Mutating a minibinder against LptC

The binder covers a run of exposed β-strand on LptC, the periplasmic lipopolysaccharide export protein from Cytophagales, along with neighbouring loops. It pairs with that strand through its own backbone and sets nonpolar side chains against it.

Target sequence: MNKHFFGFWAILLALLTLSACEEEKKDVNVFVSYEGPMMEADTILTYYSDSARLVLTLEADKQLEFESGDREFPEGLYLEFFNKEGEMEATLRCNYCYYEKEKMEYKAQGDVRVQNVESGEKLNTEELFWNPKTKKVYTEKFVRIESEGQILTGEGLDAAQDFSFYHIRTPKGTIELDEEEEEEEDSTGVDSTMMVAPITDIQ

Starting binder, 71 residues: MDRAEAIEYFLQQLFGDDDDDNDFVVVFRAEKIRFFFPSPDGNPPVTADIDDLTPEEAEYFLELFREARAQ

Predicted complex (target, then binder):
Amino acid sequence: MNKHFFGFWAILLALLTLSACEEEKKDVNVFVSYEGPMMEADTILTYYSDSARLVLTLEADKQLEFESGDREFPEGLYLEFFNKEGEMEATLRCNYCYYEKEKMEYKAQGDVRVQNVESGEKLNTEELFWNPKTKKVYTEKFVRIESEGQILTGEGLDAAQDFSFYHIRTPKGTIELDEEEEEEEDSTGVDSTMMVAPITDIQ
Amino acid sequence: MDRAEAIEYFLQQLFGDDDDDNDFVVVFRAEKIRFFFPSPDGNPPVTADIDDLTPEEAEYFLELFREARAQ
């Protein structure tokens, strides 16, 4: 019949009859259901260029590639984003990252740290989603932003990937660094929609 | 076609996009690259380092990822 019918049903039948009449009945034929990686690379440095201009570098200790097109960075990664002048404008570091090909989306996890180089602003969170197509990042987790001698906190974030702007969904508070021990009365501090202006789009 | 060239072409296909305008030029470097061949008998995958791939093995991965990119 058509290949869709043959391939799909043959796979389903193989899964349903894993212990069936195959020579090795107790072995699981993983050709169809193999979920492991197809490729593993160690000590990676990748340069991404668009129109002969460097836009992104990726550094990682380990990268796994899957048949689906998914990628996994089980030991995290380090990214450098470049502006159209060729200058590094932002960095991202995390302890783990997974790229889901179907969504075209990276999920950075574990001590996620983003820094704008020009402003020195820093973001910390435990999870950050990044979509290179839309050039946006977001999280639903707690975020901590260090900006201009202050620490801004809240739950959730939407931002541009170059952090030219950001919005904390549910602001919680503001803490002054070094000298503020009780300026944090009961107010959550400065909560003016936390737009971070200075990060330039890499495009 | 040189084996290193084939593998580099293959790795560049991994970074292609699904949008009609994302045409990155990608330079990928790694100290070690290992490929996994699923075992049909349920045993652990057979592995090969990039430098040890036969032409047939290299073509297998090129075709596998080319098919995935076409979707």

All structures and binding effects here are computed by a predictive model, not measured. Each design mutates the incumbent, the best binder so far, and is compared with it.

1. The binder's Lys32 pairs by backbone with target Asp42, and its helical Arg69 lies near the like-charged target Arg71. How do p.Lys32Asn and p.Arg69Gln alter the interaction? Prediction: They leave it essentially unaltered, and the starting binder stays. Asn32 keeps the pairing, while Gln69 has no stable partner. Neither positive charge seems essential.

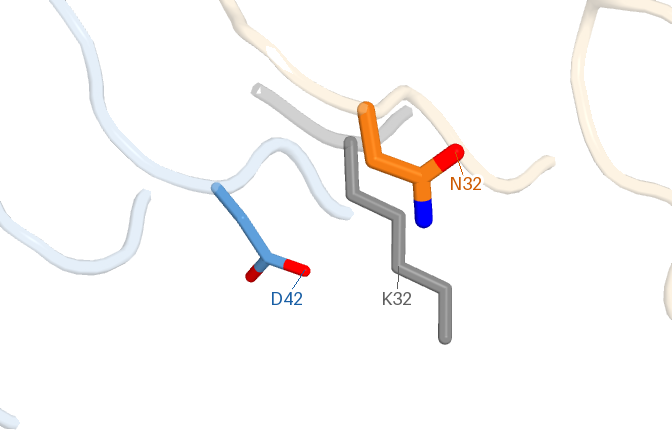
The p.Lys32Asn site beside target Asp42, with the old side chain gray, the new one orange and the target blue. These views use one predicted model apiece and draw its polar contacts as dashes; only those that persist from model to model count as bonds in the text.

2. Binder Ile33, in the pairing strand, rests on target Met39. Is this binder improved by p.Ile33Arg? Prediction: It appears not; modelled binding worsens. No reliable pose emerges, but a charged group probably suits the nonpolar methionine poorly.

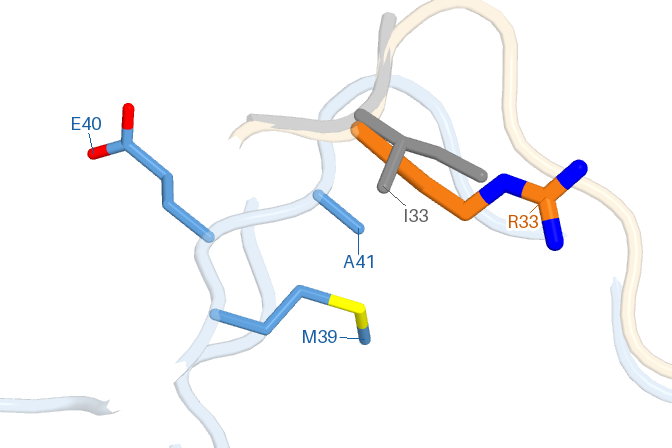
The p.Ile33Arg site with target Met39, Glu40 and Ala41.

3. Binder Phe35, further along the strand, also lies against target Met39. Is the p.Phe35Asp variant a poorer binder than the incumbent? Prediction: Yes, a far poorer one. Its pose is uncertain; trading a broad ring for a small carboxylate likely removes packing and places a charge in oily surroundings.

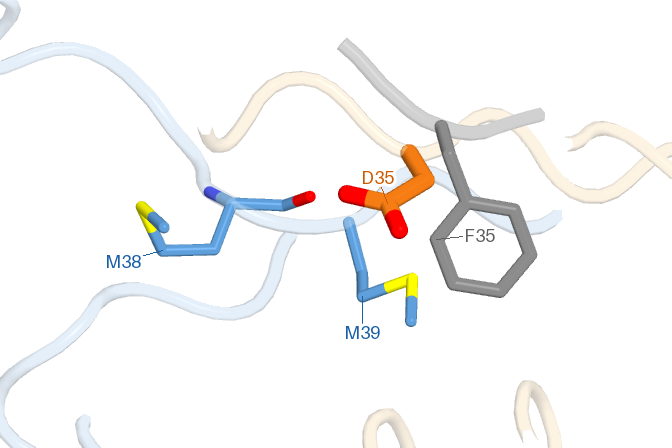
The p.Phe35Asp site with target Met38 and Met39.

4. The binder's loop residue Asp21 has no lasting contact, and its helical Ala68 grazes target Glu67. How do p.Asp21Glu and p.Ala68Tyr alter the interaction? Prediction: It is enhanced, and this design becomes the incumbent. The pose shifts, and Glu21 forms a salt bridge with target Arg71. Tyr68 packs against target Phe31 and Glu67 and hydrogen-bonds to the backbone of target Tyr34. Both longer side chains plausibly bridge gaps, though their contributions cannot be separated.

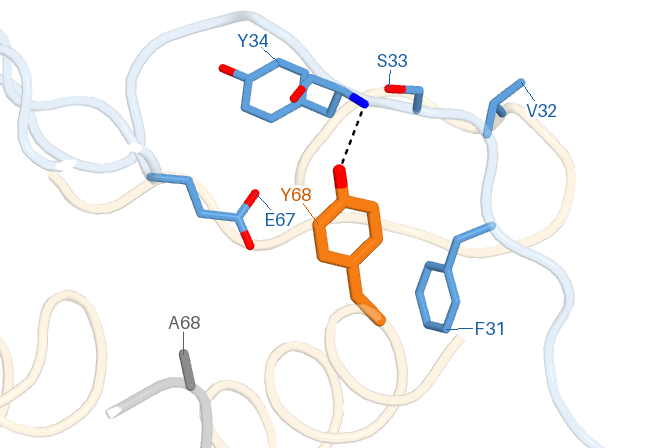
The p.Ala68Tyr site with target Phe31, Tyr34 and Glu67.

5. Binder Lys32 pairs with target Asp42, while the binder's own Glu67 hydrogen-bonds to target Asn29 and touches target Phe31. Is this binder improved by p.Lys32Glu with p.Glu67Leu? Prediction: It appears not; modelled binding worsens greatly. Glu32 keeps the pairing but brings negative charge near Asp42, and Leu67 holds neither contact. Repulsion, lost contacts or both may be responsible.

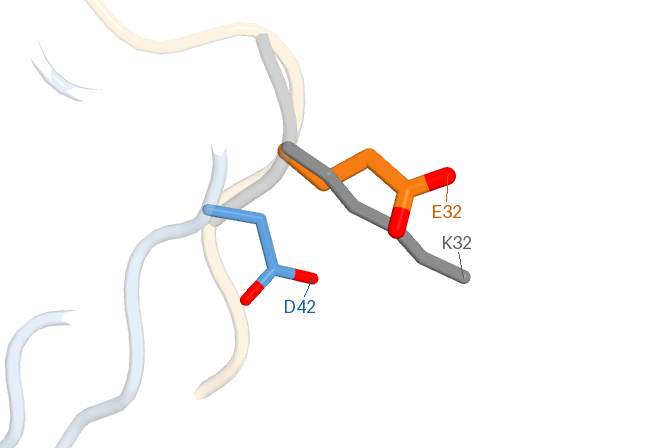
The p.Lys32Glu site beside target Asp42.

6. Binder Val25, at the start of the strand, pairs by backbone with target Ser49. Is the p.Val25Leu variant a poorer binder than the incumbent? Prediction: Yes, a poorer binder. The pairing survives, but the binder's nearby loop loses its contacts with target Arg71 and Met104. Why leucine should cause this is unclear.

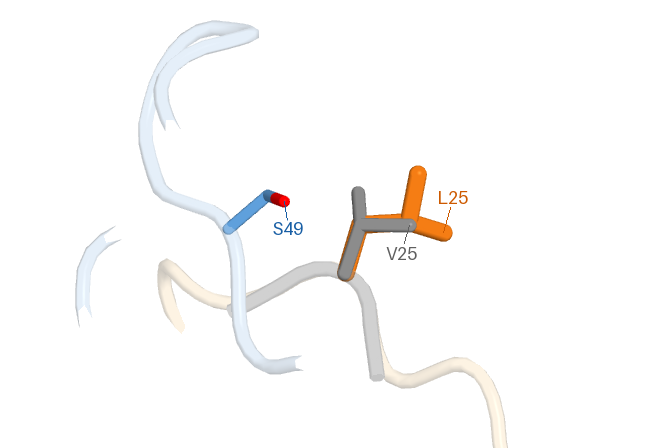
The p.Val25Leu site beside target Ser49.

7. Binder Arg29 pairs with target Leu45 and leans on Tyr47; binder Glu31 pairs with target Asp42 and Thr43; binder Glu67 touches target Asn29 and Phe31. How do p.Arg29Phe, p.Glu31Arg and p.Glu67Gln alter the interaction? Prediction: It is diminished. Phe29 and Arg31 preserve their predecessors' contacts, but Gln67 does not. Replacing binder Glu67 has now accompanied two setbacks, which suggests, without proving, that its carboxylate matters.

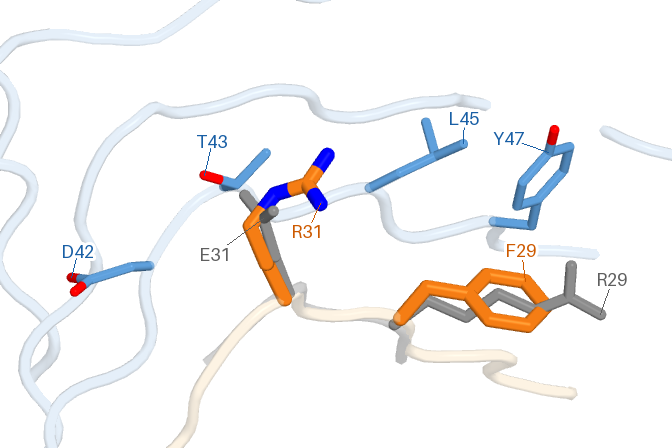
The p.Arg29Phe and p.Glu31Arg sites with target Asp42, Thr43, Leu45 and Tyr47.

8. The binder's loop residue Asp23 skims target Ser49 and Asp50, and its Arg34 makes both backbone bonds and a salt bridge to target Glu40. Is this binder improved by p.Asp23Glu with p.Arg34Lys? Prediction: It appears not; modelled binding worsens. Glu23 gains a salt bridge to target Lys133, while Lys34 retains only the backbone pairing. Arginine's longer, forked tip may engage Glu40 better, though neither mutation is tested alone.

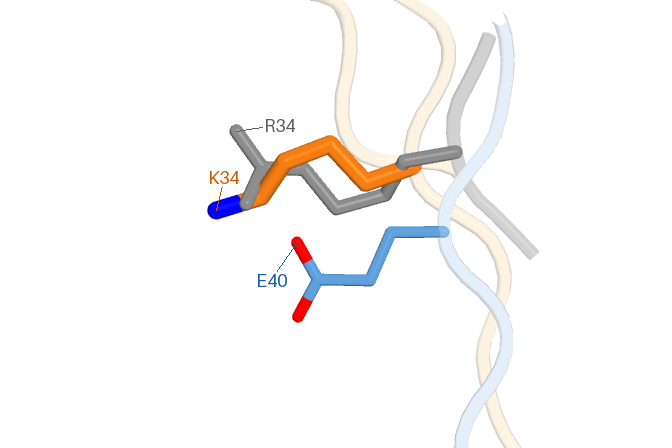
The p.Arg34Lys site beside target Glu40.

9. Binder Arg29 still pairs with target Leu45 and leans on Tyr47. Is the p.Arg29Glu variant a poorer binder than the incumbent? Prediction: No, it is a better binder and becomes the incumbent. Glu29 keeps the pairing and gives up the Tyr47 contact in this model, so the contacts do not explain the gain.

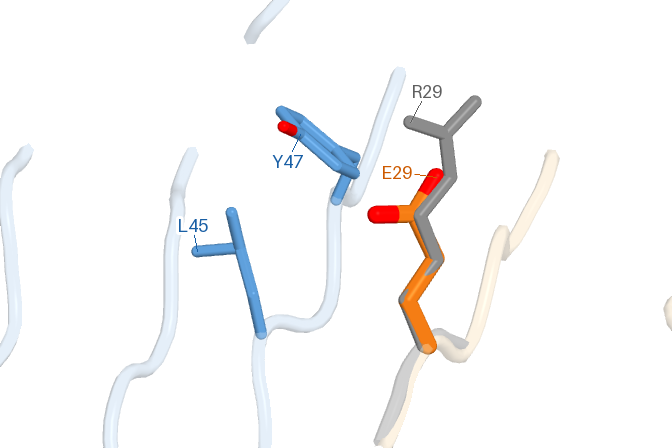
The p.Arg29Glu site with target Leu45 and Tyr47.

10. Binder Lys32 meets target Asp42 through its backbone. How does p.Lys32Ser alter the interaction? Prediction: It is about the same, and the incumbent stays. Serine pairs just as lysine and asparagine do, suggesting that the main chain does the work here.

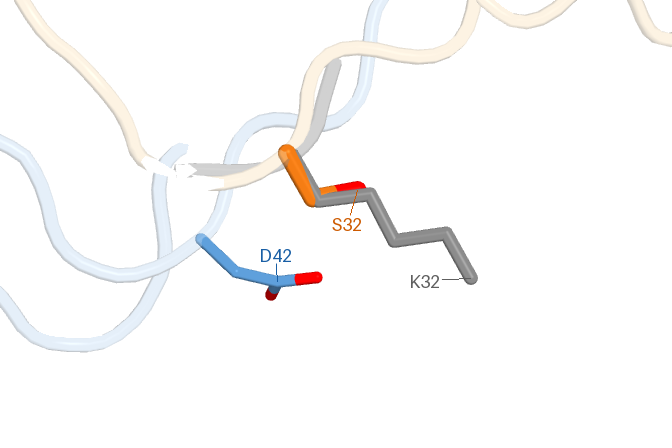
The p.Lys32Ser site beside target Asp42.

11. In the binder's loop, Asp18 forms salt bridges with target Arg71 and Lys101, and Glu21 engages target Arg71 and Tyr48. Binder Ala30, in the strand, touches target Ile44. Is this binder improved by p.Asp18Gln, p.Glu21Ala and p.Ala30Met? Prediction: It appears not; modelled binding worsens sharply. Gln18 and Ala21 only brush the target, and Met30 packs against target Ala41 instead. Removing two acids from a basic patch is a likely cause, although methionine's bulk may contribute.

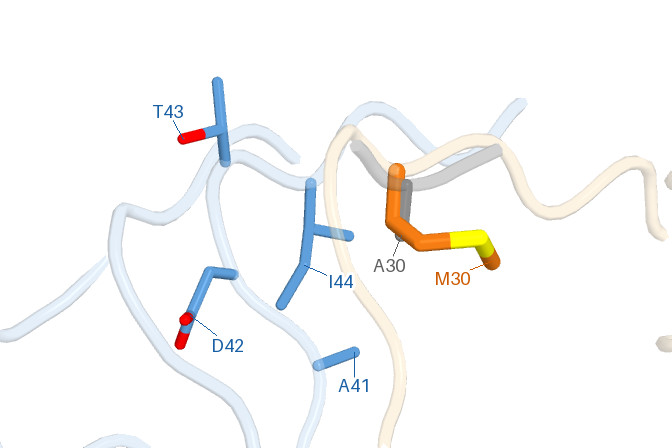
The p.Ala30Met site with target Ala41, Asp42, Thr43 and Ile44.

12. Binder Phe28 sits against target Ala41, Ile44 and Thr46. After the strand, binder Ser39 grazes target Phe31, and binder Pro40 rests on target Asn29 and Phe31. Is the variant with p.Phe28Tyr, p.Ser39Tyr and p.Pro40Val a poorer binder than the incumbent? Prediction: Yes, a much poorer binder. The pose moves; Tyr28 keeps the same neighbours, Tyr39 finds no stable partner and Val40 makes only glancing contact. Losing proline's rigidity may unsettle the loop, or the hydroxyl of Tyr28 may fit badly.

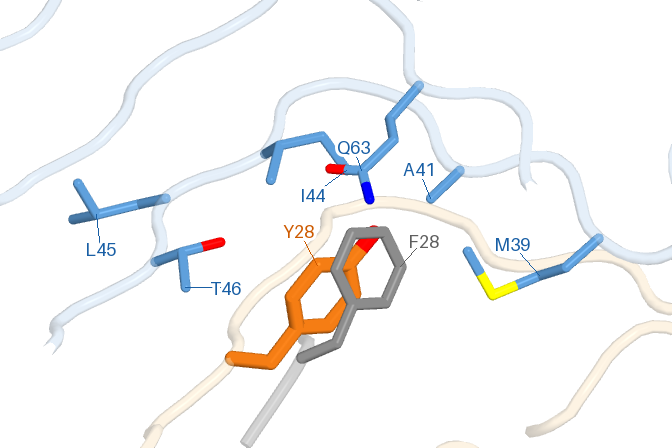
The p.Phe28Tyr site with target Ala41, Ile44 and Thr46.

13. Binder Glu31 adds a side-chain hydrogen bond to its pairing with target Thr43, and binder Phe35 covers target Met39. How do p.Glu31Lys and p.Phe35Tyr alter the interaction? Prediction: It is diminished. Lys31 loses that extra bond, while Tyr35 stays on Met39. The lost bond, positive charge at position 31 or the added hydroxyl could each be the cause.

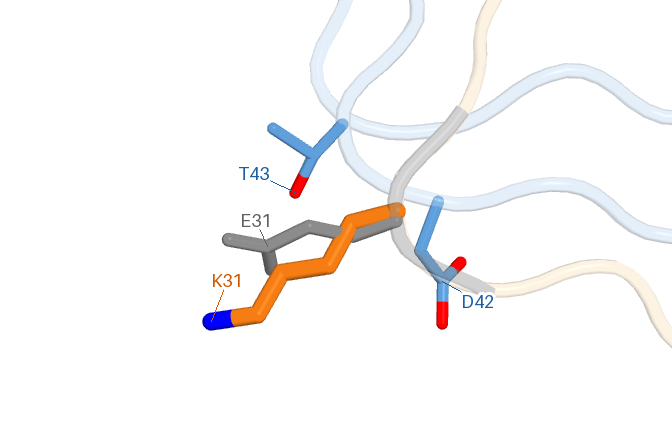
The p.Glu31Lys site with target Asp42 and Thr43.

14. Binder Asp20 contacts target Tyr99, Lys101 and Met104; binder Val25 pairs with target Ser49; binder Tyr68 touches target Phe31 and hydrogen-bonds to the Tyr34 backbone. Is this binder improved by p.Asp20Val, p.Val25Asp and p.Tyr68Phe? Prediction: It appears so, and this design becomes the incumbent. Val20 nestles among target Tyr99, Met104 and Pro132, Asp25 keeps the pairing, and Phe68 packs against target Phe31, Tyr34 and Glu67. Nonpolar packing seems to repay the lost polar bonds, but no single mutation can be credited.

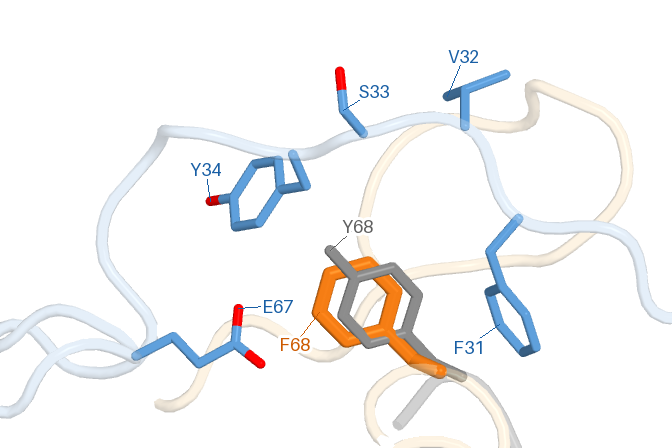
The p.Tyr68Phe site with target Phe31, Tyr34 and Glu67.

15. Binder Asp18 now forms a salt bridge with target Arg71 and both touches and hydrogen-bonds to target Tyr99. Is the p.Asp18Met variant a poorer binder than the incumbent? Prediction: Yes, a poorer binder. Met18 keeps only a backbone hydrogen bond to Arg71, and neighbouring loop residues release target Met104 and Lys133. The carboxylate probably anchors this loop, consistent with design 11.

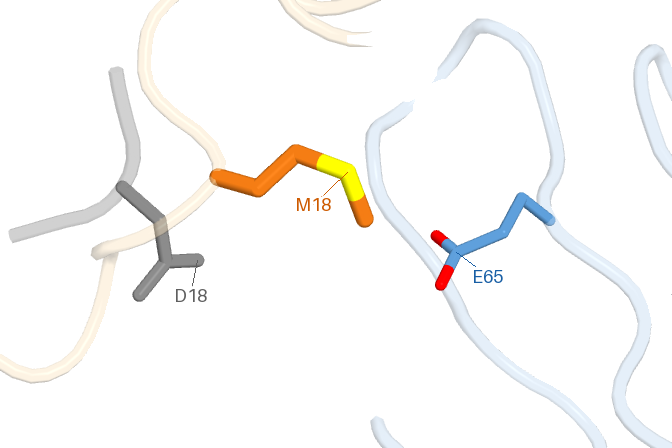
The p.Asp18Met site with target Glu65.

The best binder overall is design 14, predicted to bind far better than the start, with a confidently modelled interface. It carries p.Asp20Val, p.Asp21Glu, p.Val25Asp, p.Arg29Glu and p.Ala68Phe.

Final binder: MDRAEAIEYFLQQLFGDDDVENDFDVVFEAEKIRFFFPSPDGNPPVTADIDDLTPEEAEYFLELFREFRAQ

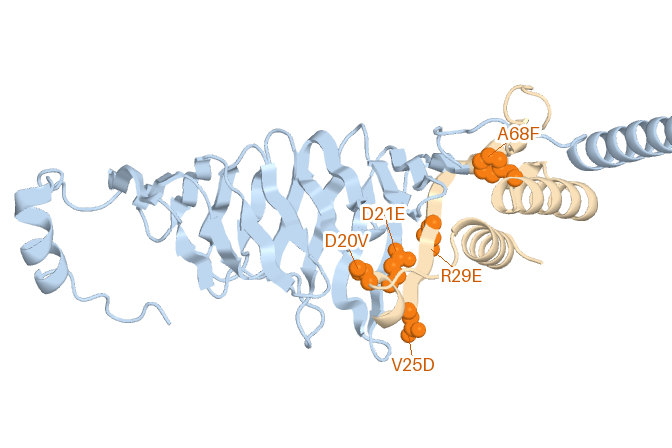
The final complex, with the target pale blue, the binder pale orange and side chains that differ from the start as orange spheres.

The predictions favor a binder strand paired with the target from Met38 to Ser49, with nonpolar binder residues Ile33 and Phe35 over target Met39 and Phe28 beside target Ile44. In the binder's loop, they favor acids at 18 and 21 facing target Arg71, with valine at 20 near target Tyr99 and Met104. Toward target Phe31, they favor binder Pro40, Glu67 and an aromatic ring at 68. Along the binder strand, they prefer glutamate at 29 and 31 and arginine at 34, while 32 accepts neutral polar residues. Many of these preferences rest on combined mutations. The clearest things to avoid are charge at binder positions 33 and 35, leucine at 25 and loss of the acid at 18; an acid at 32, beside target Asp42, is also suspect.